# Reading a nanobody interface: edits against a DUF4864 domain-containing protein

The target is a DUF4864 domain-containing protein from Rhodobacterales.

Target sequence: MIRHYVITLILVLGVGLAGTPRAALAQSAPEIDNRVEATIAAQLEAFRAQDIPRAWSYASPLIQNLFGDQDQFARMVEQGYPMVWHPLTYRFGTARMTQTGVFQQVEVIDRDGQSHLLIYEMVEIAGDWRINGVHYMPQPPASV

Starting nanobody, with residues numbered sequentially along the chain: EVQLVESGGGLVQAGGSLRLSCVASGITLDENFNAWYRQPPGNERDWVATIIRDLTFYADSVKGRFTVSRDNAKNTLYLQMNSLEPEDTATYYCWDNQNQIWGQGTLVTVSS

In silico complex, binder last:
Amino acid sequence: MIRHYVITLILVLGVGLAGTPRAALAQSAPEIDNRVEATIAAQLEAFRAQDIPRAWSYASPLIQNLFGDQDQFARMVEQGYPMVWHPLTYRFGTARMTQTGVFQQVEVIDRDGQSHLLIYEMVEIAGDWRINGVHYMPQPPASV
Amino acid sequence: EVQLVESGGGLVQAGGSLRLSCVASGITLDENFNAWYRQPPGNERDWVATIIRDLTFYADSVKGRFTVSRDNAKNTLYLQMNSLEPEDTATYYCWDNQNQIWGQGTLVTVSS
């Protein structure tokens, strides 16, 4: 079902033959990276404020179609990502660019002071960054 | 039976290199999400490196020295460890997100 993405990407390979550099090379990447962090921060602040319509607005069309509505989205986040649902603080780590978007590492501290390491999958849709997935990394065991 | 089996650990001098392997059996490592963790003697298990598809992420303490990779044909996750320090001494574990399983670990001892 979702595998149809792979076939579409094959068509990109034919463009690289010219190898001609253009002046538009480097100026875009740092600004795009800043907007990625800004989008993630905005969604985390929306969850902190329990502003579900606003948090929903940062989700990609794929995520919105997957859950169907804001209420299902909110329940999934509350149940599966409680550190995102009610964050205390967060900081950004390494980002990696792809052909289709950005993967951004984020450390989130929950209300109990526990650290959670997440990787946000980000896509750019019509000039706006959207959250297309959040990958939870297993936590190191607590000091037990 | 589904399992992950780490290997390649051992004793190495500071400054040396090792390559760890994690072979999956009973499952296929998917293109999504695998990680390496380590547990120093008497301490908690710490995150080391993650690979998601072809993207890699590293803990600050190992960045520039360690490289995670995956060979789908061999169903194997790797950790190349260079410029090893005594502080890298630990049991190293691999993790597969799809099946939510850990390997049994392989011991790395770095002597000064």
């Amino acid at each position: 079902m979702i595998r149809h993405y792979v076939i579409t990407l094959i068509l990109v390979l034919g463009v690289g033959l010219a190898g001609t550099p253009r002046a538009a090379l480097a100026q875009s990447a740092p600004e795009i990276d800043n907007r990625v962090e800004a989008t993630i921060a905005a969604q985390l602040e929306a969850f902190r404020a329990q502003d579900i319509p606003r948090a929903w607005s940062y989700a990609s069309p794929l995520i919105q179609n997957l859950f169907g509505d804001q209420d299902q989205f909110a329940r999934m986040v509350e149940q599966g990502y409680p550190m995102v649902w009610h964050p205390l603080t967060y900081r950004f780590g390494t980002a990696r660019m792809t052909q289709t978007g950005v993967f951004q590492q984020v450390e989130v501290i929950d209300r109990d002071g526990q650290s959670h390491l997440l990787i946000y999958e980000m896509v750019e849709i019509a000039g706006d960054w959207r959250i297309n997935g959040v990958h939870y990394m297993p936590q190191p065991p607590a000091s037990v | 039976e589904v399992q992950l089996v780490e290997s390649g650990g051992g004793l190495v001098q500071a400054g040396g290199s090792l390559r760890l392997s994690c072979v999956a059996s009973g499952i296929t490592l998917d293109e999504n999400f695998n990680a390496w963790y380590r547990q120093p003697p008497g301490n908690e298990r710490d995150w080391v490196a993650t690979i998601i598809r072809d993207l890699t992420f590293y803990a600050d303490s190992v960045k520039g020295r360690f490289t995670v990779s995956r060979d789908n044909a061999k169903n194997t996750l790797y950790l190349q460890m260079n410029s090893l320090e005594p502080e890298d001494t630990a049991t190293y574990y691999c993790w597969d997100n799809q099946n939510q399983i850990w390997g049994q670990g392989t011991l790395v001892t770095v002597s000064s």

Every structure and every change in binding described below is the output of a computational model; nothing here was measured in an experiment.

## CDR2 and the charged strand residues

The first mutant carries Arg53Gly, in the second binding loop, CDR2. It is less likely to bind than the starting design, by the model. In the starting design, Arg53 forms a salt bridge with the target's Glu121, which sits in a strand. With glycine there, the model no longer settles on a reliable placement for the residue, so no replacement contact can be read. The likely reason is simple: glycine has no side chain, and so no positive charge to offer an acidic partner. The starting design remains the current lead.

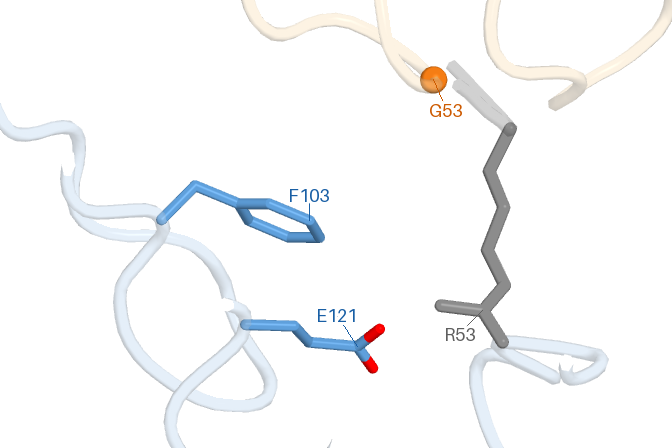
Close-up of Arg53Gly, with the old side chain in gray, the new one in orange and the target's Phe103 and Glu121 in blue. Each close-up shows one of several predicted models, with close polar atoms joined by dashes; a bond that most other predictions lack is treated as absent in the text.

The next mutant, again built on the starting design, has Thr56Asn, also in CDR2. Predicted affinity stays about the same. Thr56 makes a hydrogen bond through its own backbone to Arg96 on a target strand, and Asn56 makes that same bond. Since the contact belongs to the backbone, it is plausible that exchanging one small polar side chain for another matters little. With no clear gain, the edit is not carried forward, and the starting design is still the current lead.

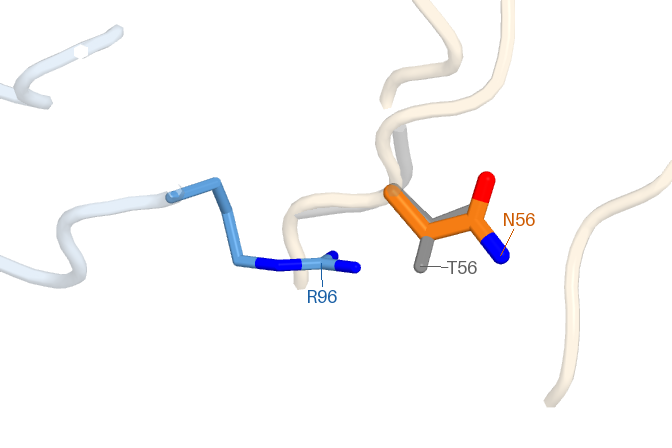
Close-up of Thr56Asn, with the old binder laid onto the new pose and the target's Arg96 shown.

## CDR3 at position 97

Asn97Gly moves to the third loop, CDR3. This mutant is predicted to improve binding, and it becomes the current lead. Asn97 only grazes the target's Tyr136 in the starting design, and Gly97 has no lasting contact with the target at all. The new contacts appear elsewhere, in the binder's framework: Gln39 gains a hydrogen bond to the target's Ser143, and Trp47 now lies against Gln105. One inference is that the polar asparagine side chain contributes little here, so removing it costs little. Why the whole design should come out better is less clear, because the contacts show what changes but not which change matters.

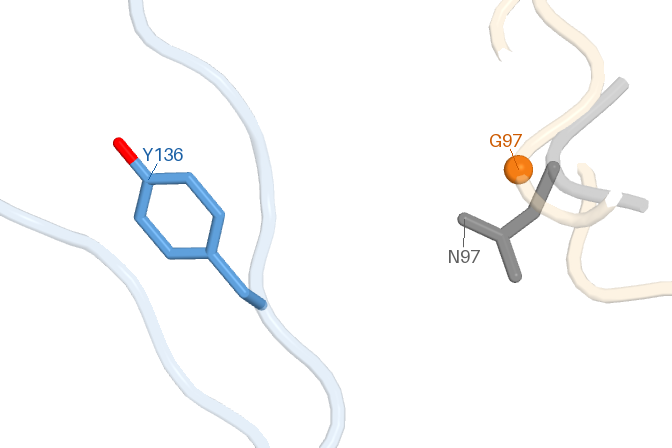
Close-up of Asn97Gly, with the target's Tyr136 shown.

## CDR2 along its length

All mutants from here on contain Gly97. The first of them adds Leu55Ser, in CDR2, and is about as likely to bind as the current lead, by the model. Leu55 rests against the target's Thr98 and Phe103. Ser55 keeps the contact with Phe103 but gives up Thr98, and the hydrogen bond between the binder's Gln39 and the target's Ser143 disappears as well. That these losses leave the prediction level suggests that position 55 does not depend strongly on a large hydrophobic side chain. Leu55 stays in the current lead.

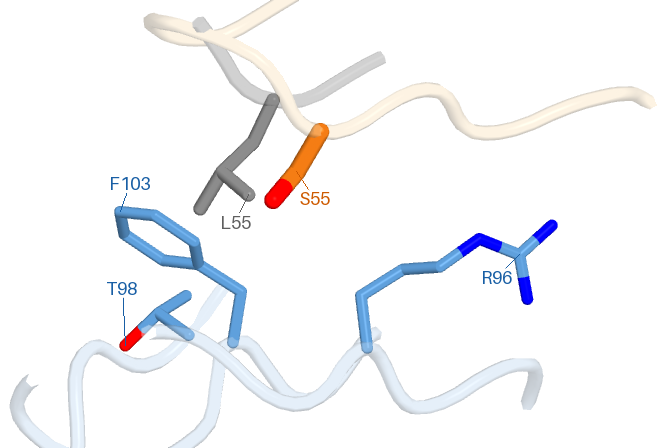
Close-up of Leu55Ser, with the target's Arg96, Thr98 and Phe103 shown.

Two neighboring CDR2 edits come next in one mutant: Ile52Leu and Arg53Gly. Together they are predicted to impair binding severely. In the current lead, Ile52 sits against the target's Phe103, Ile119 and His135, while Arg53 holds its salt bridge with Glu121. In the mutant, neither residue has a placement the model trusts. Losing the arginine's charge probably hurts, in line with the poorer prediction for Arg53Gly alone in the starting design. Whether Ile52Leu adds to the damage cannot be told, since it is not tested by itself. The current lead is unchanged.

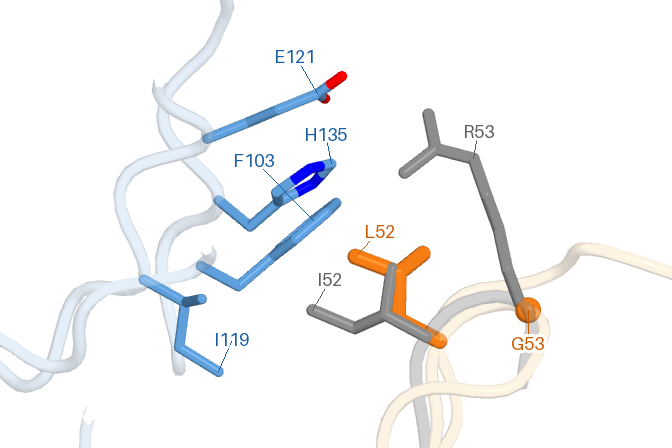
Close-up of Ile52Leu and Arg53Gly, with the mutant laid onto the earlier design's pose and the target's Phe103, Ile119, Glu121 and His135 shown.

Phe57Leu tests a position near the end of CDR2. Predicted affinity decreases sharply. The Phe57 ring lies against the target's Arg96, Phe103 and Ile119, a patch that mixes a charged residue with hydrophobic ones. For Leu57, the model gives no dependable position. Leucine is also hydrophobic, so greasiness alone does not seem to be enough; the flat aromatic ring is the more likely requirement. Phe57 is retained.

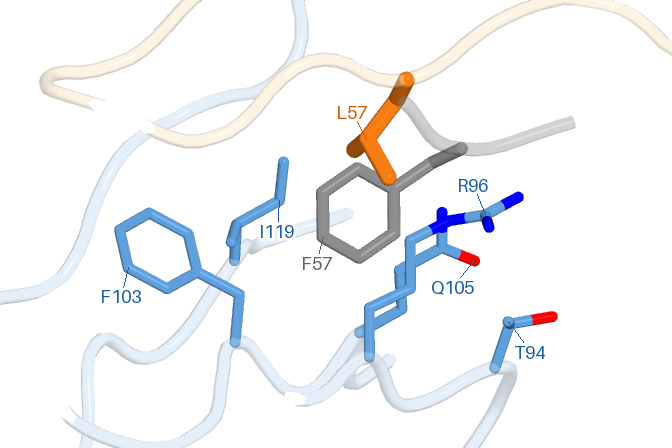
Close-up of Phe57Leu, with the target's Thr94, Arg96, Phe103, Gln105 and Ile119 shown.

Phe57Ile puts a different aliphatic side chain in the same place. This mutant, too, is much less likely to bind, by the model. The contacts of Phe57 with Arg96, Phe103 and Ile119 are again replaced by a residue whose position is uncertain. Isoleucine is branched differently from leucine, yet the prediction falls heavily for both. What they share is the absence of an aromatic ring, which fits the same inference. The current lead stands.

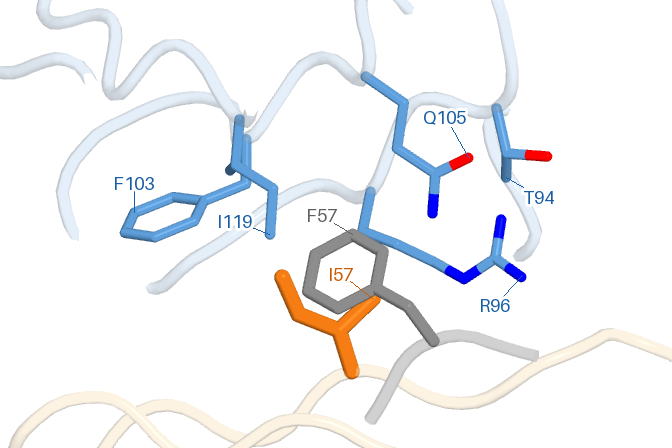
Close-up of Phe57Ile, with the target's Thr94, Arg96, Phe103, Gln105 and Ile119 shown.

At the start of CDR2, Thr50Ser is predicted to impair binding, though less drastically than the edits at Phe57. Thr50 lies against the target's Met137, whereas Ser50 makes only marginal contact with it. Elsewhere, the binder's Phe33 picks up a contact with the target's Ile119, which evidently does not make up the difference. Serine lacks threonine's methyl group, so a small loss of hydrophobic contact with Met137 is a reasonable explanation. The current lead keeps Thr50.

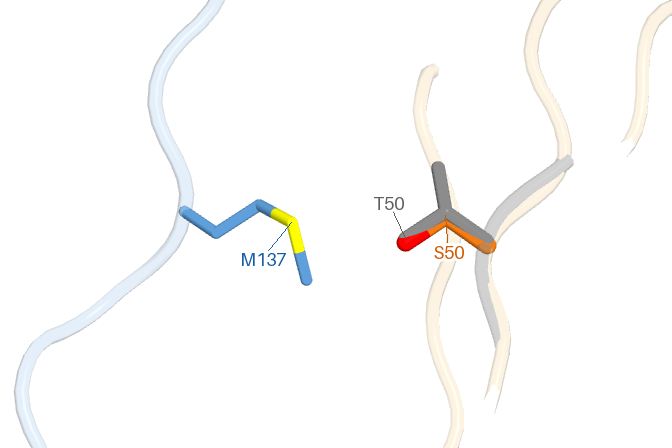
Close-up of Thr50Ser, with the old binder laid onto the new pose and the target's Met137 shown.

Ile52Tyr and Phe57Leu are then combined in one mutant. It is far less likely to bind than the current lead, by the model. Ile52 starts out against Phe103, Ile119 and His135, and Phe57 against Arg96, Phe103 and Ile119, so the two residues share part of the target's surface. Neither replacement is placed with confidence. Phe57Leu alone already brings a large predicted loss, which may account for this one, so the mutant says little about tyrosine at position 52. Neither edit is kept.

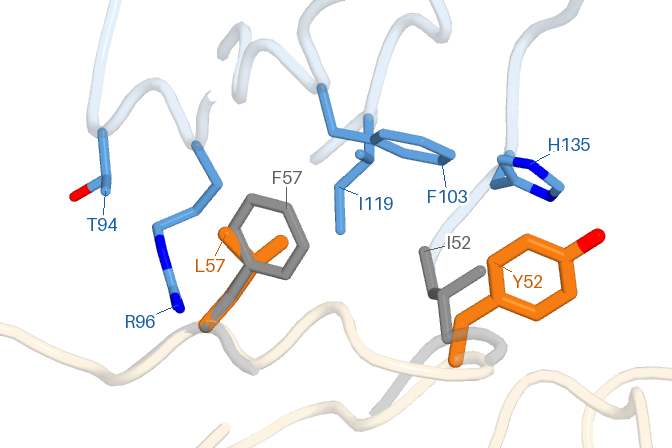
Close-up of Ile52Tyr and Phe57Leu, with the mutant laid onto the earlier design's pose and the target's Thr94, Arg96, Phe103, Ile119 and His135 shown.

## CDR1 together with CDR2

The next mutant pairs Phe33Tyr, in the first loop, CDR1, with Arg53Ser in CDR2. Binding is predicted to be much weaker. Phe33 lies against the target's His135, Tyr136 and Met137, and Arg53 bridges to Glu121; after the edits, the model is unsure where either new residue belongs. Serine is uncharged and cannot replace the salt bridge, which is a likely part of the cost. The share due to the tyrosine, which adds a polar hydroxyl to the ring, remains unknown. The current lead is not replaced.

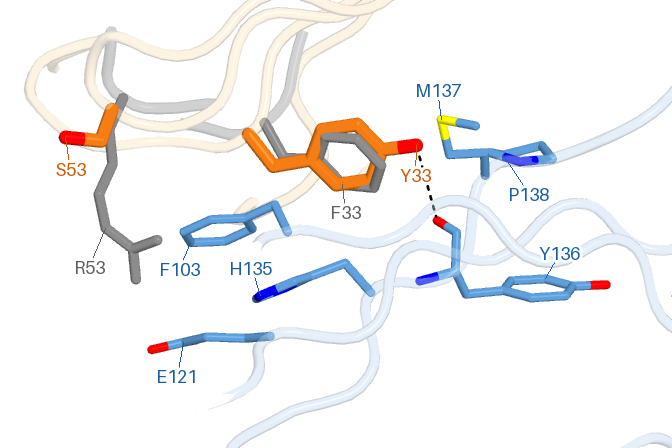
Close-up of Phe33Tyr and Arg53Ser, with the target's Phe103, Glu121, His135, Tyr136, Met137 and Pro138 shown.

## CDR2 at positions 50, 56 and 53

Thr50Ser returns, this time alongside Thr56Ile. Predicted affinity decreases by a large margin. In the current lead, Thr50 touches Met137, and Thr56 is hydrogen-bonded to Arg96 through its backbone and by a further hydrogen bond. Neither Ser50 nor Ile56 has a trustworthy position in the mutant. Thr50Ser by itself gives a smaller predicted loss, so Thr56Ile may well contribute, perhaps because isoleucine's side chain cannot hydrogen-bond. That remains a suspicion, as Thr56Ile is never seen alone. Both threonines stay.

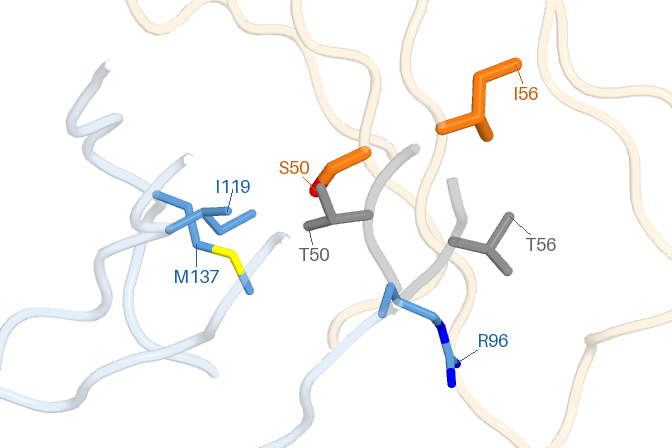
Close-up of Thr50Ser and Thr56Ile, with the target's Arg96, Ile119 and Met137 shown.

Thr56Asn, tried earlier on the starting design, is now made in the current lead. Once more the prediction is essentially level. Asn56 keeps the backbone hydrogen bond to Arg96 but not the additional one, and the bond between the binder's Gln39 and the target's Ser143 is lost too. The agreement between the two backgrounds supports the idea that the backbone contact is the part worth preserving here. The current lead carries on with Thr56.

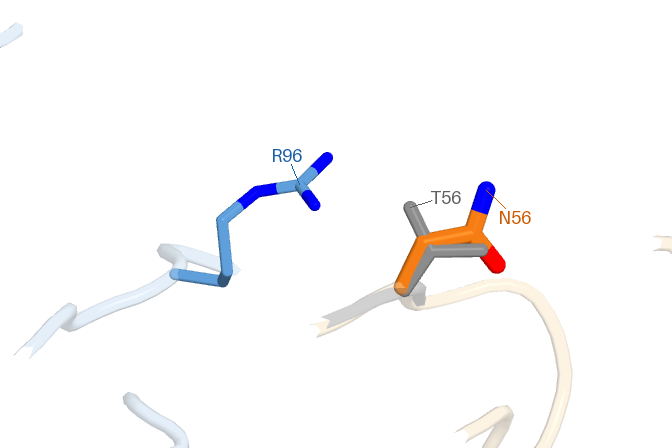
Close-up of Thr56Asn in the later design, with the old binder laid onto the new pose and the target's Arg96 shown.

Arg53Asp reverses the charge at position 53. The mutant is much less likely to bind, by the model. Where Arg53 forms a salt bridge with Glu121, Asp53 has no reliably modelled position. The chemistry offers a straightforward inference: aspartate is negative, as is Glu121, so attraction gives way to repulsion. Arg53 remains in the current lead.

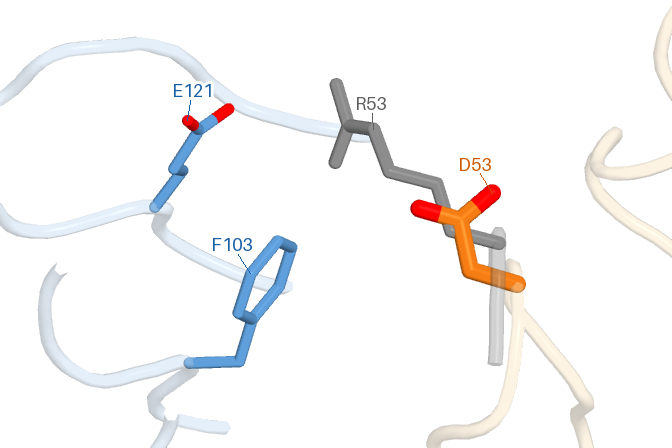
Close-up of Arg53Asp, with the target's Phe103 and Glu121 shown.

## CDR2 and CDR3 together

One mutant now combines Leu55Val in CDR2 with Gln98Asn in CDR3. It is more likely to bind, by the model, and both edits enter the current lead. Val55 touches Arg96 as well as the Thr98 and Phe103 already met by Leu55. Position 98 has no lasting contact with the target before or after its edit, and the Gln39 hydrogen bond to Ser143 is lost. A smaller side chain that is still hydrophobic may suit position 55, but the edits arrive together, so the gain cannot be assigned to either one.

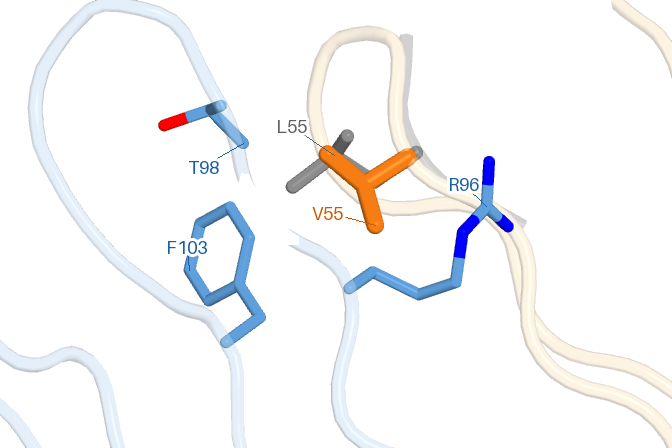
Close-up of Leu55Val, with the target's Arg96, Thr98 and Phe103 shown.

## CDR1 at position 33

Phe33Leu, in CDR1, is made on that updated design. It is predicted to improve binding by a large margin and becomes the current lead. Phe33 touches His135, Tyr136 and Met137; Leu33 keeps His135 and Met137 but lets go of Tyr136. Around it, the binder's Trp95 gains a contact with Met137 while Trp47 loses one. Leucine is smaller than phenylalanine and still hydrophobic, which may suit this site better, but a rearrangement this modest does not fully explain so large a predicted gain.

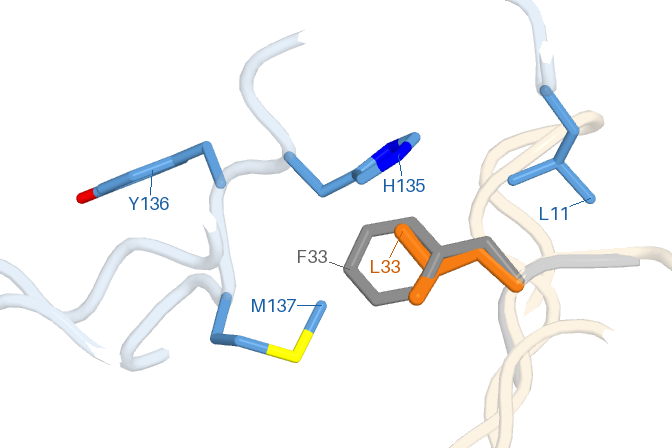
Close-up of Phe33Leu, with the old binder laid onto the new pose and the target's Leu11, His135, Tyr136 and Met137 shown.

## The complete design

The best design overall is this last one, which carries Phe33Leu, Leu55Val, Asn97Gly and Gln98Asn. It is far more likely to bind than the starting design, by the model, and its interface is modelled with confidence.

Final design: EVQLVESGGGLVQAGGSLRLSCVASGITLDENLNAWYRQPPGNERDWVATIIRDVTFYADSVKGRFTVSRDNAKNTLYLQMNSLEPEDTATYYCWDGNNQIWGQGTLVTVSS

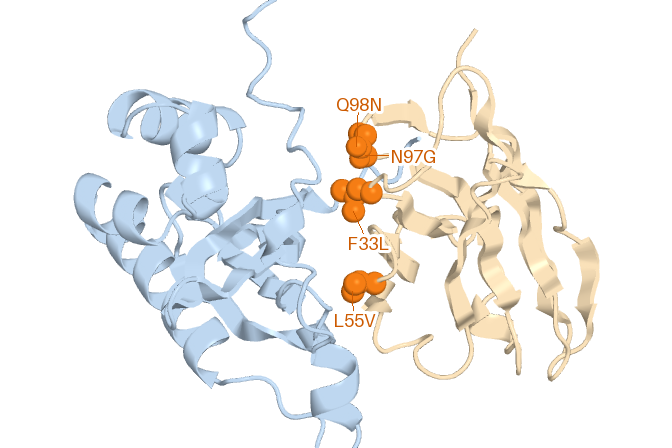
The whole final complex, with the target in pale blue, the binder in pale orange and the side chains that differ from the starting design as orange spheres.

## What this target wants from a binder

The predictions favor a CDR2 that lies across the target's strands, with a distinct job for each position. Position 57 wants an aromatic side chain: Phe57 covers a patch around Arg96, Phe103 and Ile119, and neither leucine nor isoleucine stands in for it. Position 53 wants a positive charge facing Glu121. Removing that charge is unfavorable, and reversing it is strongly so.

Position 50 favors threonine over serine, probably for its extra methyl group beside Met137. Position 56 tolerates threonine or asparagine, both of which keep the backbone hydrogen bond to Arg96; isoleucine is doubtful, though it is tested only together with Thr50Ser. Position 55 is forgiving. Serine leaves the prediction level, and valine appears in an improved design, with Gln98Asn alongside. Ile52 touches Phe103 and His135 in the final design, but its replacements appear only beside other damaging edits, so its own needs stay open.

In CDR1, position 33 favors leucine over phenylalanine against His135 and Met137, while tyrosine is unresolved because it comes with the loss of Arg53. In CDR3, glycine is favored over asparagine at position 97, where a side chain seems to gain little.

Other contacts frame the site: Tyr37 hydrogen-bonds to the backbone of the target's Pro138, Lys63 hydrogen-bonds to Thr94, Trp47 rests against Leu117, and Trp95 covers Met137 and Pro138. None of these binder residues is varied, so keeping them is a cautious choice rather than a tested one. Above all, the predictions advise against giving up the aromatic ring at 57 or placing a negative charge opposite Glu121.